Nanobody changes against an actinomycete beta-xylosidase, step by step

The target, a beta-xylosidase sequence from Actinomycetes that may be just one domain of the protein: MDRRARLWLEMSRSYHQKKDSLAALQTLQRATDISEESMRCHPLSRGIAGELVARGGRLVERDARSLATRLGLIV

The starting nanobody (VHH), 122 residues long: QVQLQESGGGLVQAGGSLRLSCAASGSLSSNHFMGWYRQAPGKEREFVATIPYGGHSYYADSVKGRFTISRDNAKNTVYLQMNSLKPEDTAVYYCAVLTLPLGSGGRAYDYWGQGTQVTVSS

The site was a mostly helical surface of the target, mixing greasy and aromatic residues (L7, W8, M11, Y15, L22) with polar and charged ones (S14, K18, Q26, T27, R30, D63). The nanobody met it with all three CDRs and with F47 from the framework. Residues are numbered sequentially along each chain, so the nanobody positions don't follow an antibody numbering scheme. All structures and binding outcomes here were computed, not measured. Each step was compared with the working design, meaning the best one found up to that point, and a change was carried forward only if it improved on that design.

Step 1 was D110L in CDR3, and the variant showed much poorer predicted binding. The nanobody's D110 had formed a salt bridge with target R30. Leucine is roughly the size of aspartate but has no charge and no side-chain oxygen to offer an arginine. The variant could not be placed on the target reliably, so there were no new contacts to inspect, but losing that charge pair was the likely cause. D110 stayed.

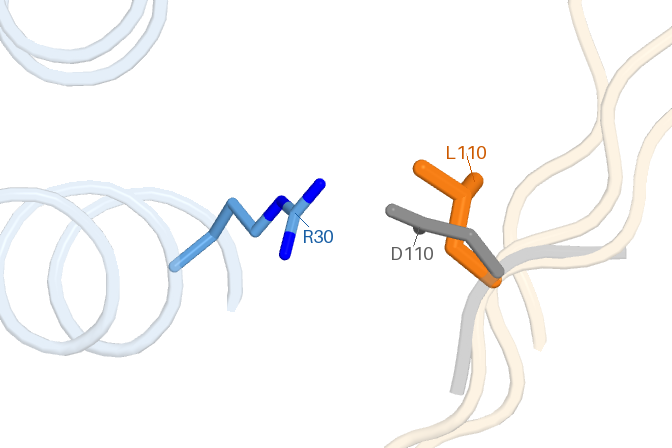
D110L beside target R30, with the variant laid onto the earlier design's pose, the old side chain in gray, the new one in orange and the target in blue. In every panel, a dashed line is a polar contact in that particular model; the description keeps to bonds found in a majority of the models.

Step 2, S104Y in CDR3, led to a loss of predicted affinity. The serine had only grazed target D63 and S66, and the tyrosine version had no dependable bound arrangement. A lightly engaged residue doesn't necessarily have free space around it, and a large ring may have crowded this polar patch or disturbed the loop. The serine was kept.

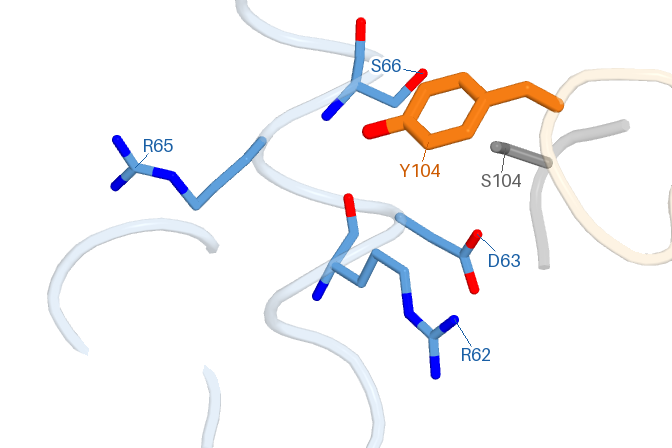
S104Y overlaid on the earlier design's pose, near target R62, D63, R65 and S66.

Step 3 was F33S in CDR1, and modelled binding strength came out far below that of the working design. The nanobody's F33 had rested against target Y15, A23, Q26 and T27. A phenyl ring offers a broad nonpolar face that can cover an aromatic neighbor, an alanine and the carbon portions of polar side chains all at once. Serine has almost none of that surface, which probably explains why the variant had no trustworthy placement. The change was dropped.

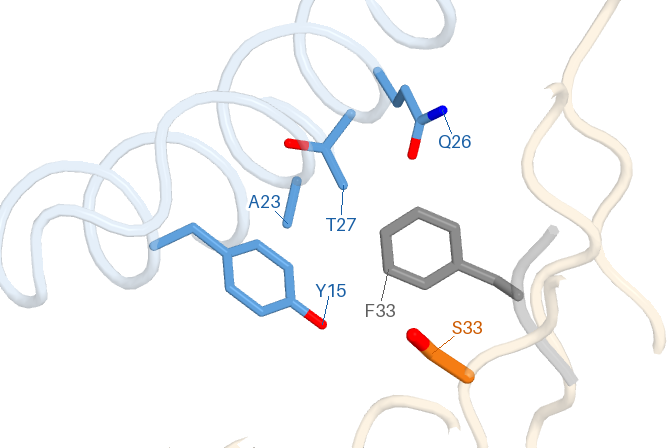
F33S among target Y15, A23, Q26 and T27.

For step 4, F33I, the computed verdict was a large loss. Isoleucine kept the position hydrophobic, yet this variant also failed to settle convincingly on the target. Greasiness alone was apparently not enough. Isoleucine is shorter than phenylalanine and branches next to the backbone, so it presumably could not span the patch from target Y15 to T27 as the flat ring had. F33 remained.

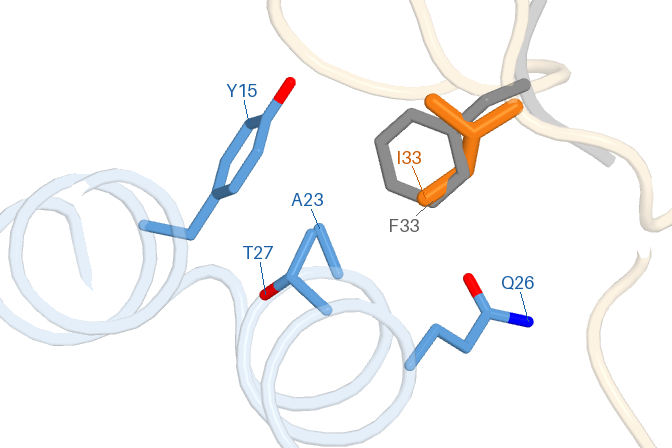
F33I with target Y15, A23, Q26 and T27 around it.

Step 5 was P52D in CDR2, and its predicted effect on binding was strongly unfavorable. The proline had lain against target Y15, a common sort of pairing in which the proline's nonpolar ring sits on an aromatic one. Aspartate brought a charge to that spot and removed the backbone restraint that proline provides. Either could have mattered, and with the variant's position uncertain, the two could not be separated. P52 was retained.

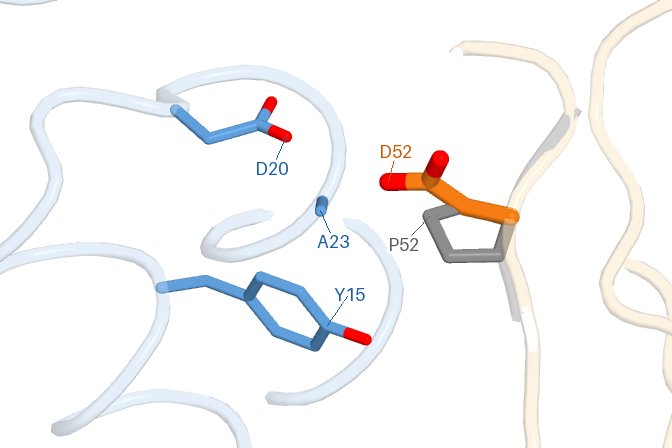
P52D placed on the earlier design's pose, with target Y15, D20 and A23.

Step 6, H56N in CDR2, gave a variant expected to bind about as well as the working design. The histidine had made a backbone hydrogen bond to target Y15 and leaned against K18, and the asparagine did both. A bond made through the backbone needs no particular side chain, and the smaller amide seemed an adequate stand-in for the ring beside the lysine. With nothing gained, H56 stayed for the next step.

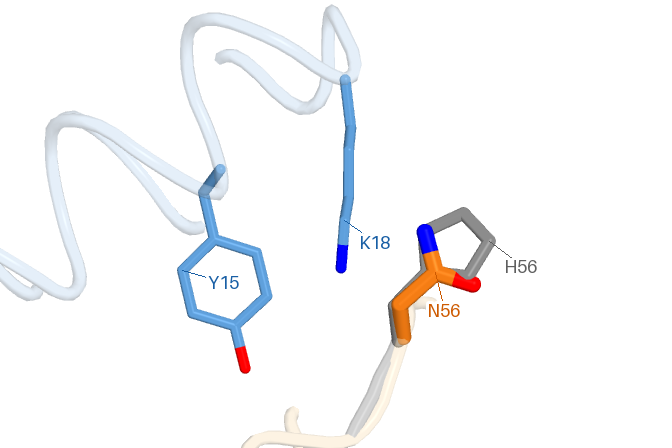
H56N next to target Y15 and K18.

Step 7 was Y58F, also in CDR2, and it showed essentially unchanged predicted binding. The tyrosine had touched target M11 and S14. Phenylalanine, the same ring without the hydroxyl, held on to M11 and lost S14. That suggested the useful part was the ring against the methionine, whose flexible sulfur-containing side chain sits well against aromatics. The working design kept its tyrosine.

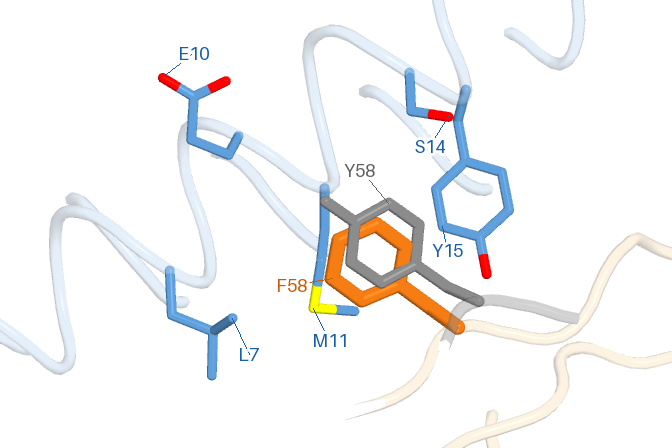
Y58F near target L7, E10, M11, S14 and Y15.

Step 8, P52R, brought a steep drop in predicted affinity. The proline's contact with target Y15 was replaced by nothing that could be modelled with confidence. Arginine can stack on tyrosine in other settings, but it is long, flexible and charged. Since both a negative and a positive residue had now fared badly here, the sign of the charge was unlikely to be the issue, and the compact, rigid proline seemed to suit the spot. It was left in place.

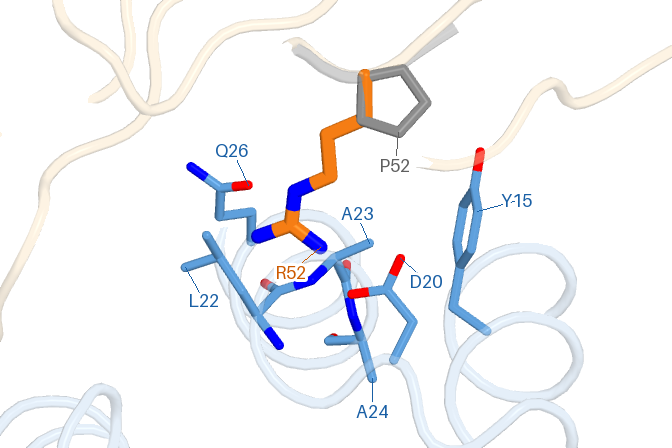
P52R superimposed on the earlier design's pose, with target Y15, D20, L22, A23, A24 and Q26.

Step 9 was H56S, and computed binding strength was far higher than for the working design. The serine preserved the backbone hydrogen bond to target Y15 and gave up the histidine's contact with K18. No new contact appeared at this position, so the contacts didn't explain the gain. One possibility was that a small polar side chain let CDR2 sit more comfortably beside the lysine than either histidine or asparagine had. H56S became part of the working design.

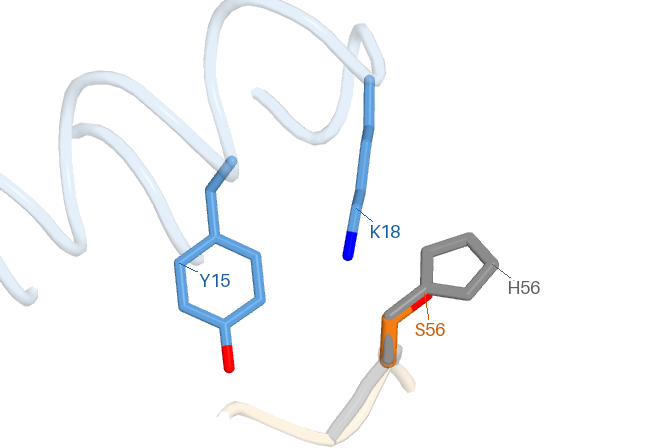
H56S beside target Y15 and K18.

For step 10, G103L in CDR3, the prediction was a loss in binding. The glycine had made a backbone hydrogen bond to target D63, and the leucine still made it, so the contacts offered no explanation. A long greasy side chain may have been awkward beside that charged part of the target, though that was only a guess. G103 stayed.

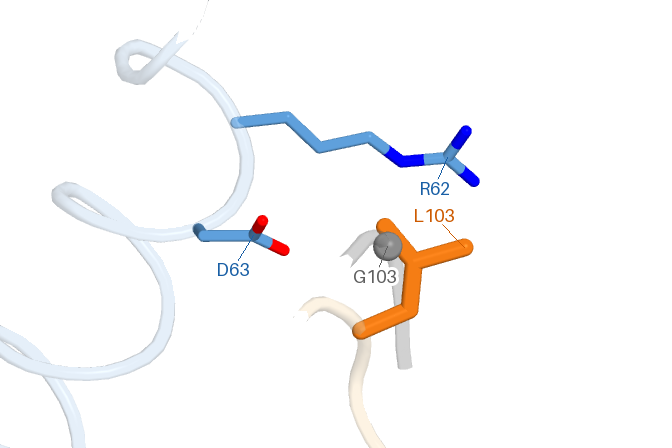
G103L near target R62 and D63.

Step 11 was G103V, and its modelled effect on binding was close to nil. The hydrogen bond to target D63 disappeared, leaving the valine only brushing that residue. So leucine had kept the bond and done worse, while valine lost it and broke even. Evidently that bond alone did not decide the outcome, and the position did not strictly require glycine. The valine offered no advantage and was not adopted.

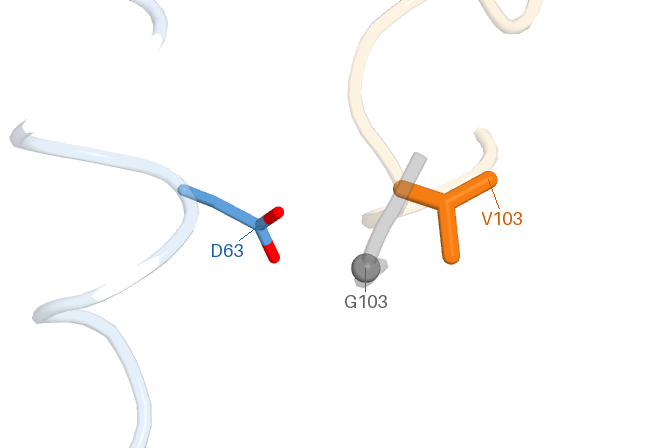
G103V alongside target D63.

Step 12, Y58H, gave a variant predicted to bind the target far more weakly. The tyrosine had covered target M11 and S14, while the histidine variant had no well-defined place on the target. Histidine is aromatic too, but its ring is smaller and much more polar. Taken with the tolerated phenylalanine, this pointed to a need for a six-membered, largely nonpolar ring against the methionine. Y58 was kept.

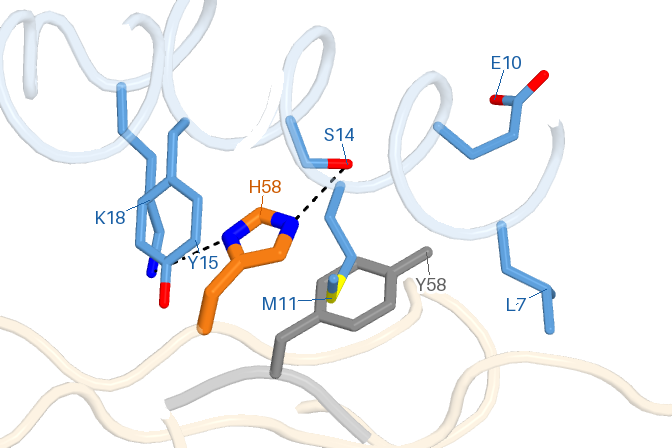
Y58H with target L7, E10, M11, S14, Y15 and K18.

Step 13 was S56G, which showed much poorer binding in the prediction. The serine's contact had been its backbone hydrogen bond to target Y15, which glycine could in principle also make, but no reliable complex emerged. Glycine allows the backbone much more freedom, so CDR2 may have become less well organized. The benefit of serine was apparently more than a matter of being small, and S56 stayed.

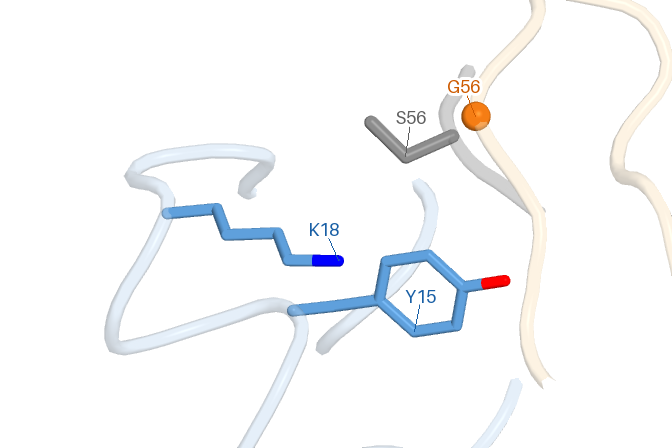
S56G laid over the earlier design's pose, beside target Y15 and K18.

Step 14, S57A in CDR2, produced a gain in predicted affinity. Both the serine and the alanine made only glancing contact with target Y15 and K18, so the contacts didn't account for it. Removing the hydroxyl may have shifted the loop's preferred shape, or spared a polar group that had no good partner. S57A was carried forward alongside H56S.

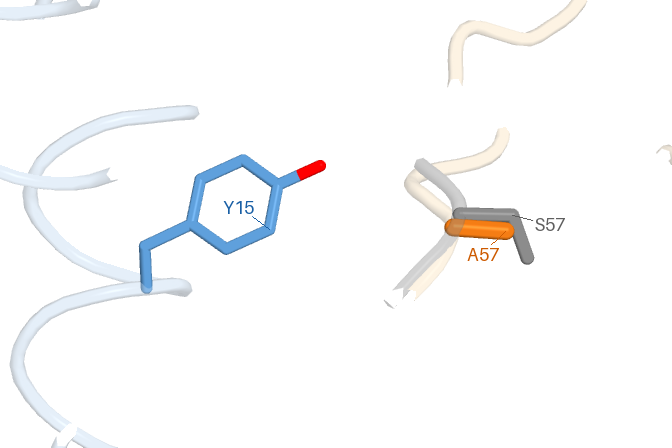
S57A near target Y15.

Step 15 was S56Q, and expected binding strength was lower than for the working design. Glutamine made the same backbone hydrogen bond to target Y15 as serine, so any difference presumably lay in the side chain. Its extra length and flexibility earned no new contact. Along with the histidine, asparagine and glycine results, this suggested that the position favored a side chain that was present but short. Serine was retained.

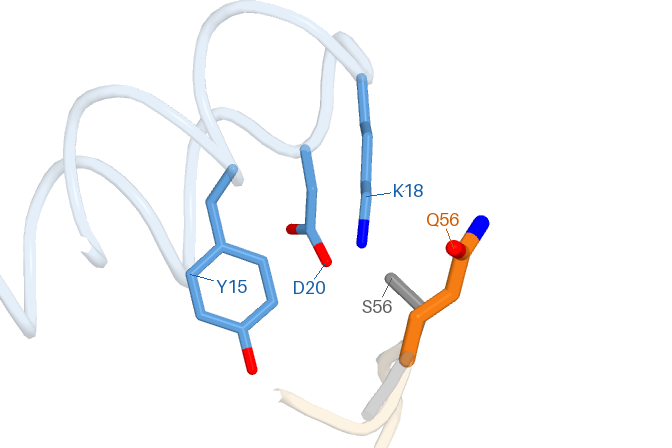
S56Q with target Y15, K18 and D20.

For step 16, A108S in CDR3, the computed verdict was a gain. The alanine had had no consistent contact with the target. The serine formed hydrogen bonds to target R30 and D33, plus a backbone hydrogen bond to D33. A hydroxyl can both accept from an arginine and donate to an aspartate, which suits a spot with opposite charges close together, and this probably drove the improvement. The nanobody's neighboring R107 also came to rest against target D33, although that put it near the like charge of target R70. A108S joined the working design.

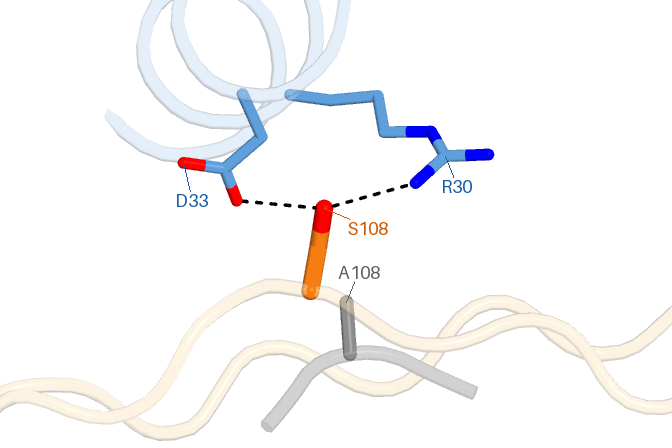
A108S beside target R30 and D33.

Step 17 was S56G again, now on the design carrying S57A and A108S, and its predicted effect was unfavorable. In this background S56 had a hydrogen bond to target K18 as well as the backbone bond to Y15, and glycine kept only the latter. Elsewhere, the nanobody's E44 gained a salt bridge with target R3 and its L102 met target L59, while its R107 lost contact with target D33. The new contacts evidently didn't make up for what was lost. The setback was milder than in step 13, but both backgrounds favored serine, which stayed.

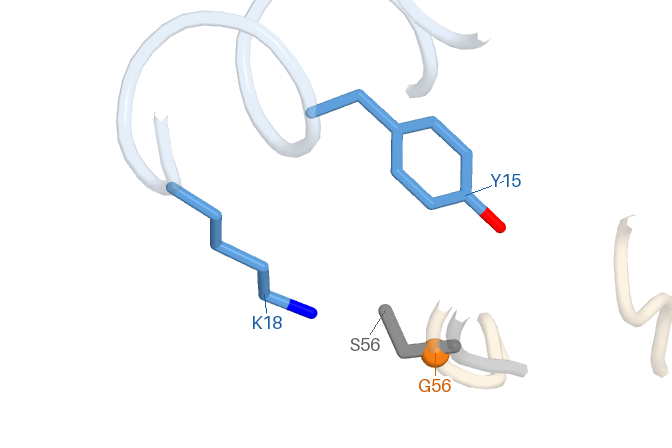
S56G next to target Y15 and K18.

Step 18, S108K, gave a variant modelled as binding the target less well. The lysine lay against target D33 and formed a salt bridge with it, but the serine's hydrogen bonds to R30 and D33 were gone. The nanobody's L100 regained a backbone hydrogen bond to target Q26 that the starting design had had, while R107 moved away from both target D33 and R70. Lysine can complement the aspartate but cannot accept a hydrogen bond from the arginine, so it probably served only half of this charged pair. S108 was kept.

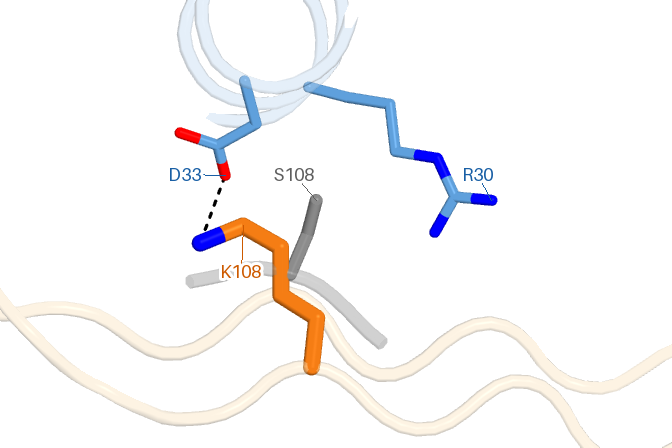
S108K near target R30 and D33.

Step 19 was F33V, and it showed far poorer predicted binding. The ring had still been covering target Y15, A23, Q26 and T27, and the valine variant could not be positioned with any certainty. Valine is branched like isoleucine and smaller still, so it likely left the same patch uncovered. The gains made in CDR2 and CDR3 had not made F33 dispensable, and it stayed.

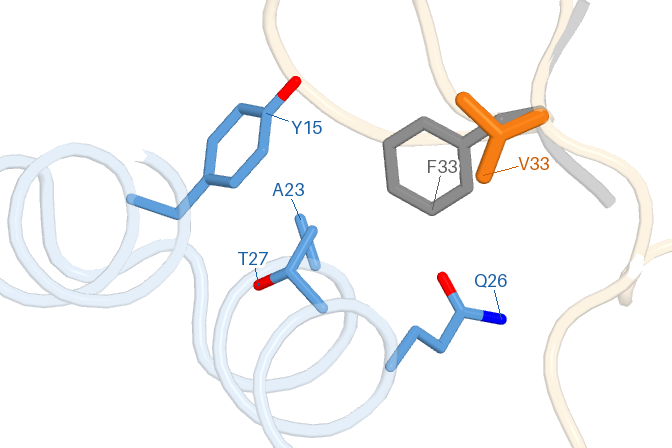
F33V among target Y15, A23, Q26 and T27.

The best design overall carried H56S, S57A and A108S. It was predicted to bind far better than the starting nanobody, and its interface was modelled with confidence.

Its sequence: QVQLQESGGGLVQAGGSLRLSCAASGSLSSNHFMGWYRQAPGKEREFVATIPYGGSAYYADSVKGRFTISRDNAKNTVYLQMNSLKPEDTAVYYCAVLTLPLGSGGRSYDYWGQGTQVTVSS

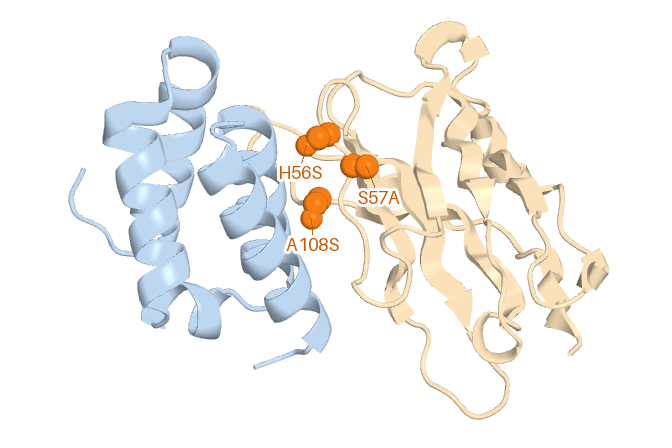
The whole final complex, with the target in pale blue, the nanobody in pale orange and the side chains changed by H56S, S57A and A108S as orange spheres.

For a binder to this target, the predictions favored a nonpolar core built from rings: phenylalanine at 33 over target Y15, A23, Q26 and T27, proline at 52 against Y15, and tyrosine or phenylalanine at 58 against M11. The nanobody's F47 and T50 also met target M11, and its L98 met W8 and R30, but those positions were never varied. Around the core, the predictions favored short side chains: serine at 56 beside target Y15 and K18, alanine at 57, serine at 108 bonding to both R30 and D33, and aspartate at 110 paired with R30.

They disfavored smaller non-aromatic residues at 33, either charge at 52, histidine at 58, leucine at 103 or 110, tyrosine at 104, and lysine at 108 despite its salt bridge. At 56, glycine and all the larger residues tried were predicted to be inferior to serine. In short, the models preferred rings on the target's nonpolar patches and small, well-matched polar groups beside its charges.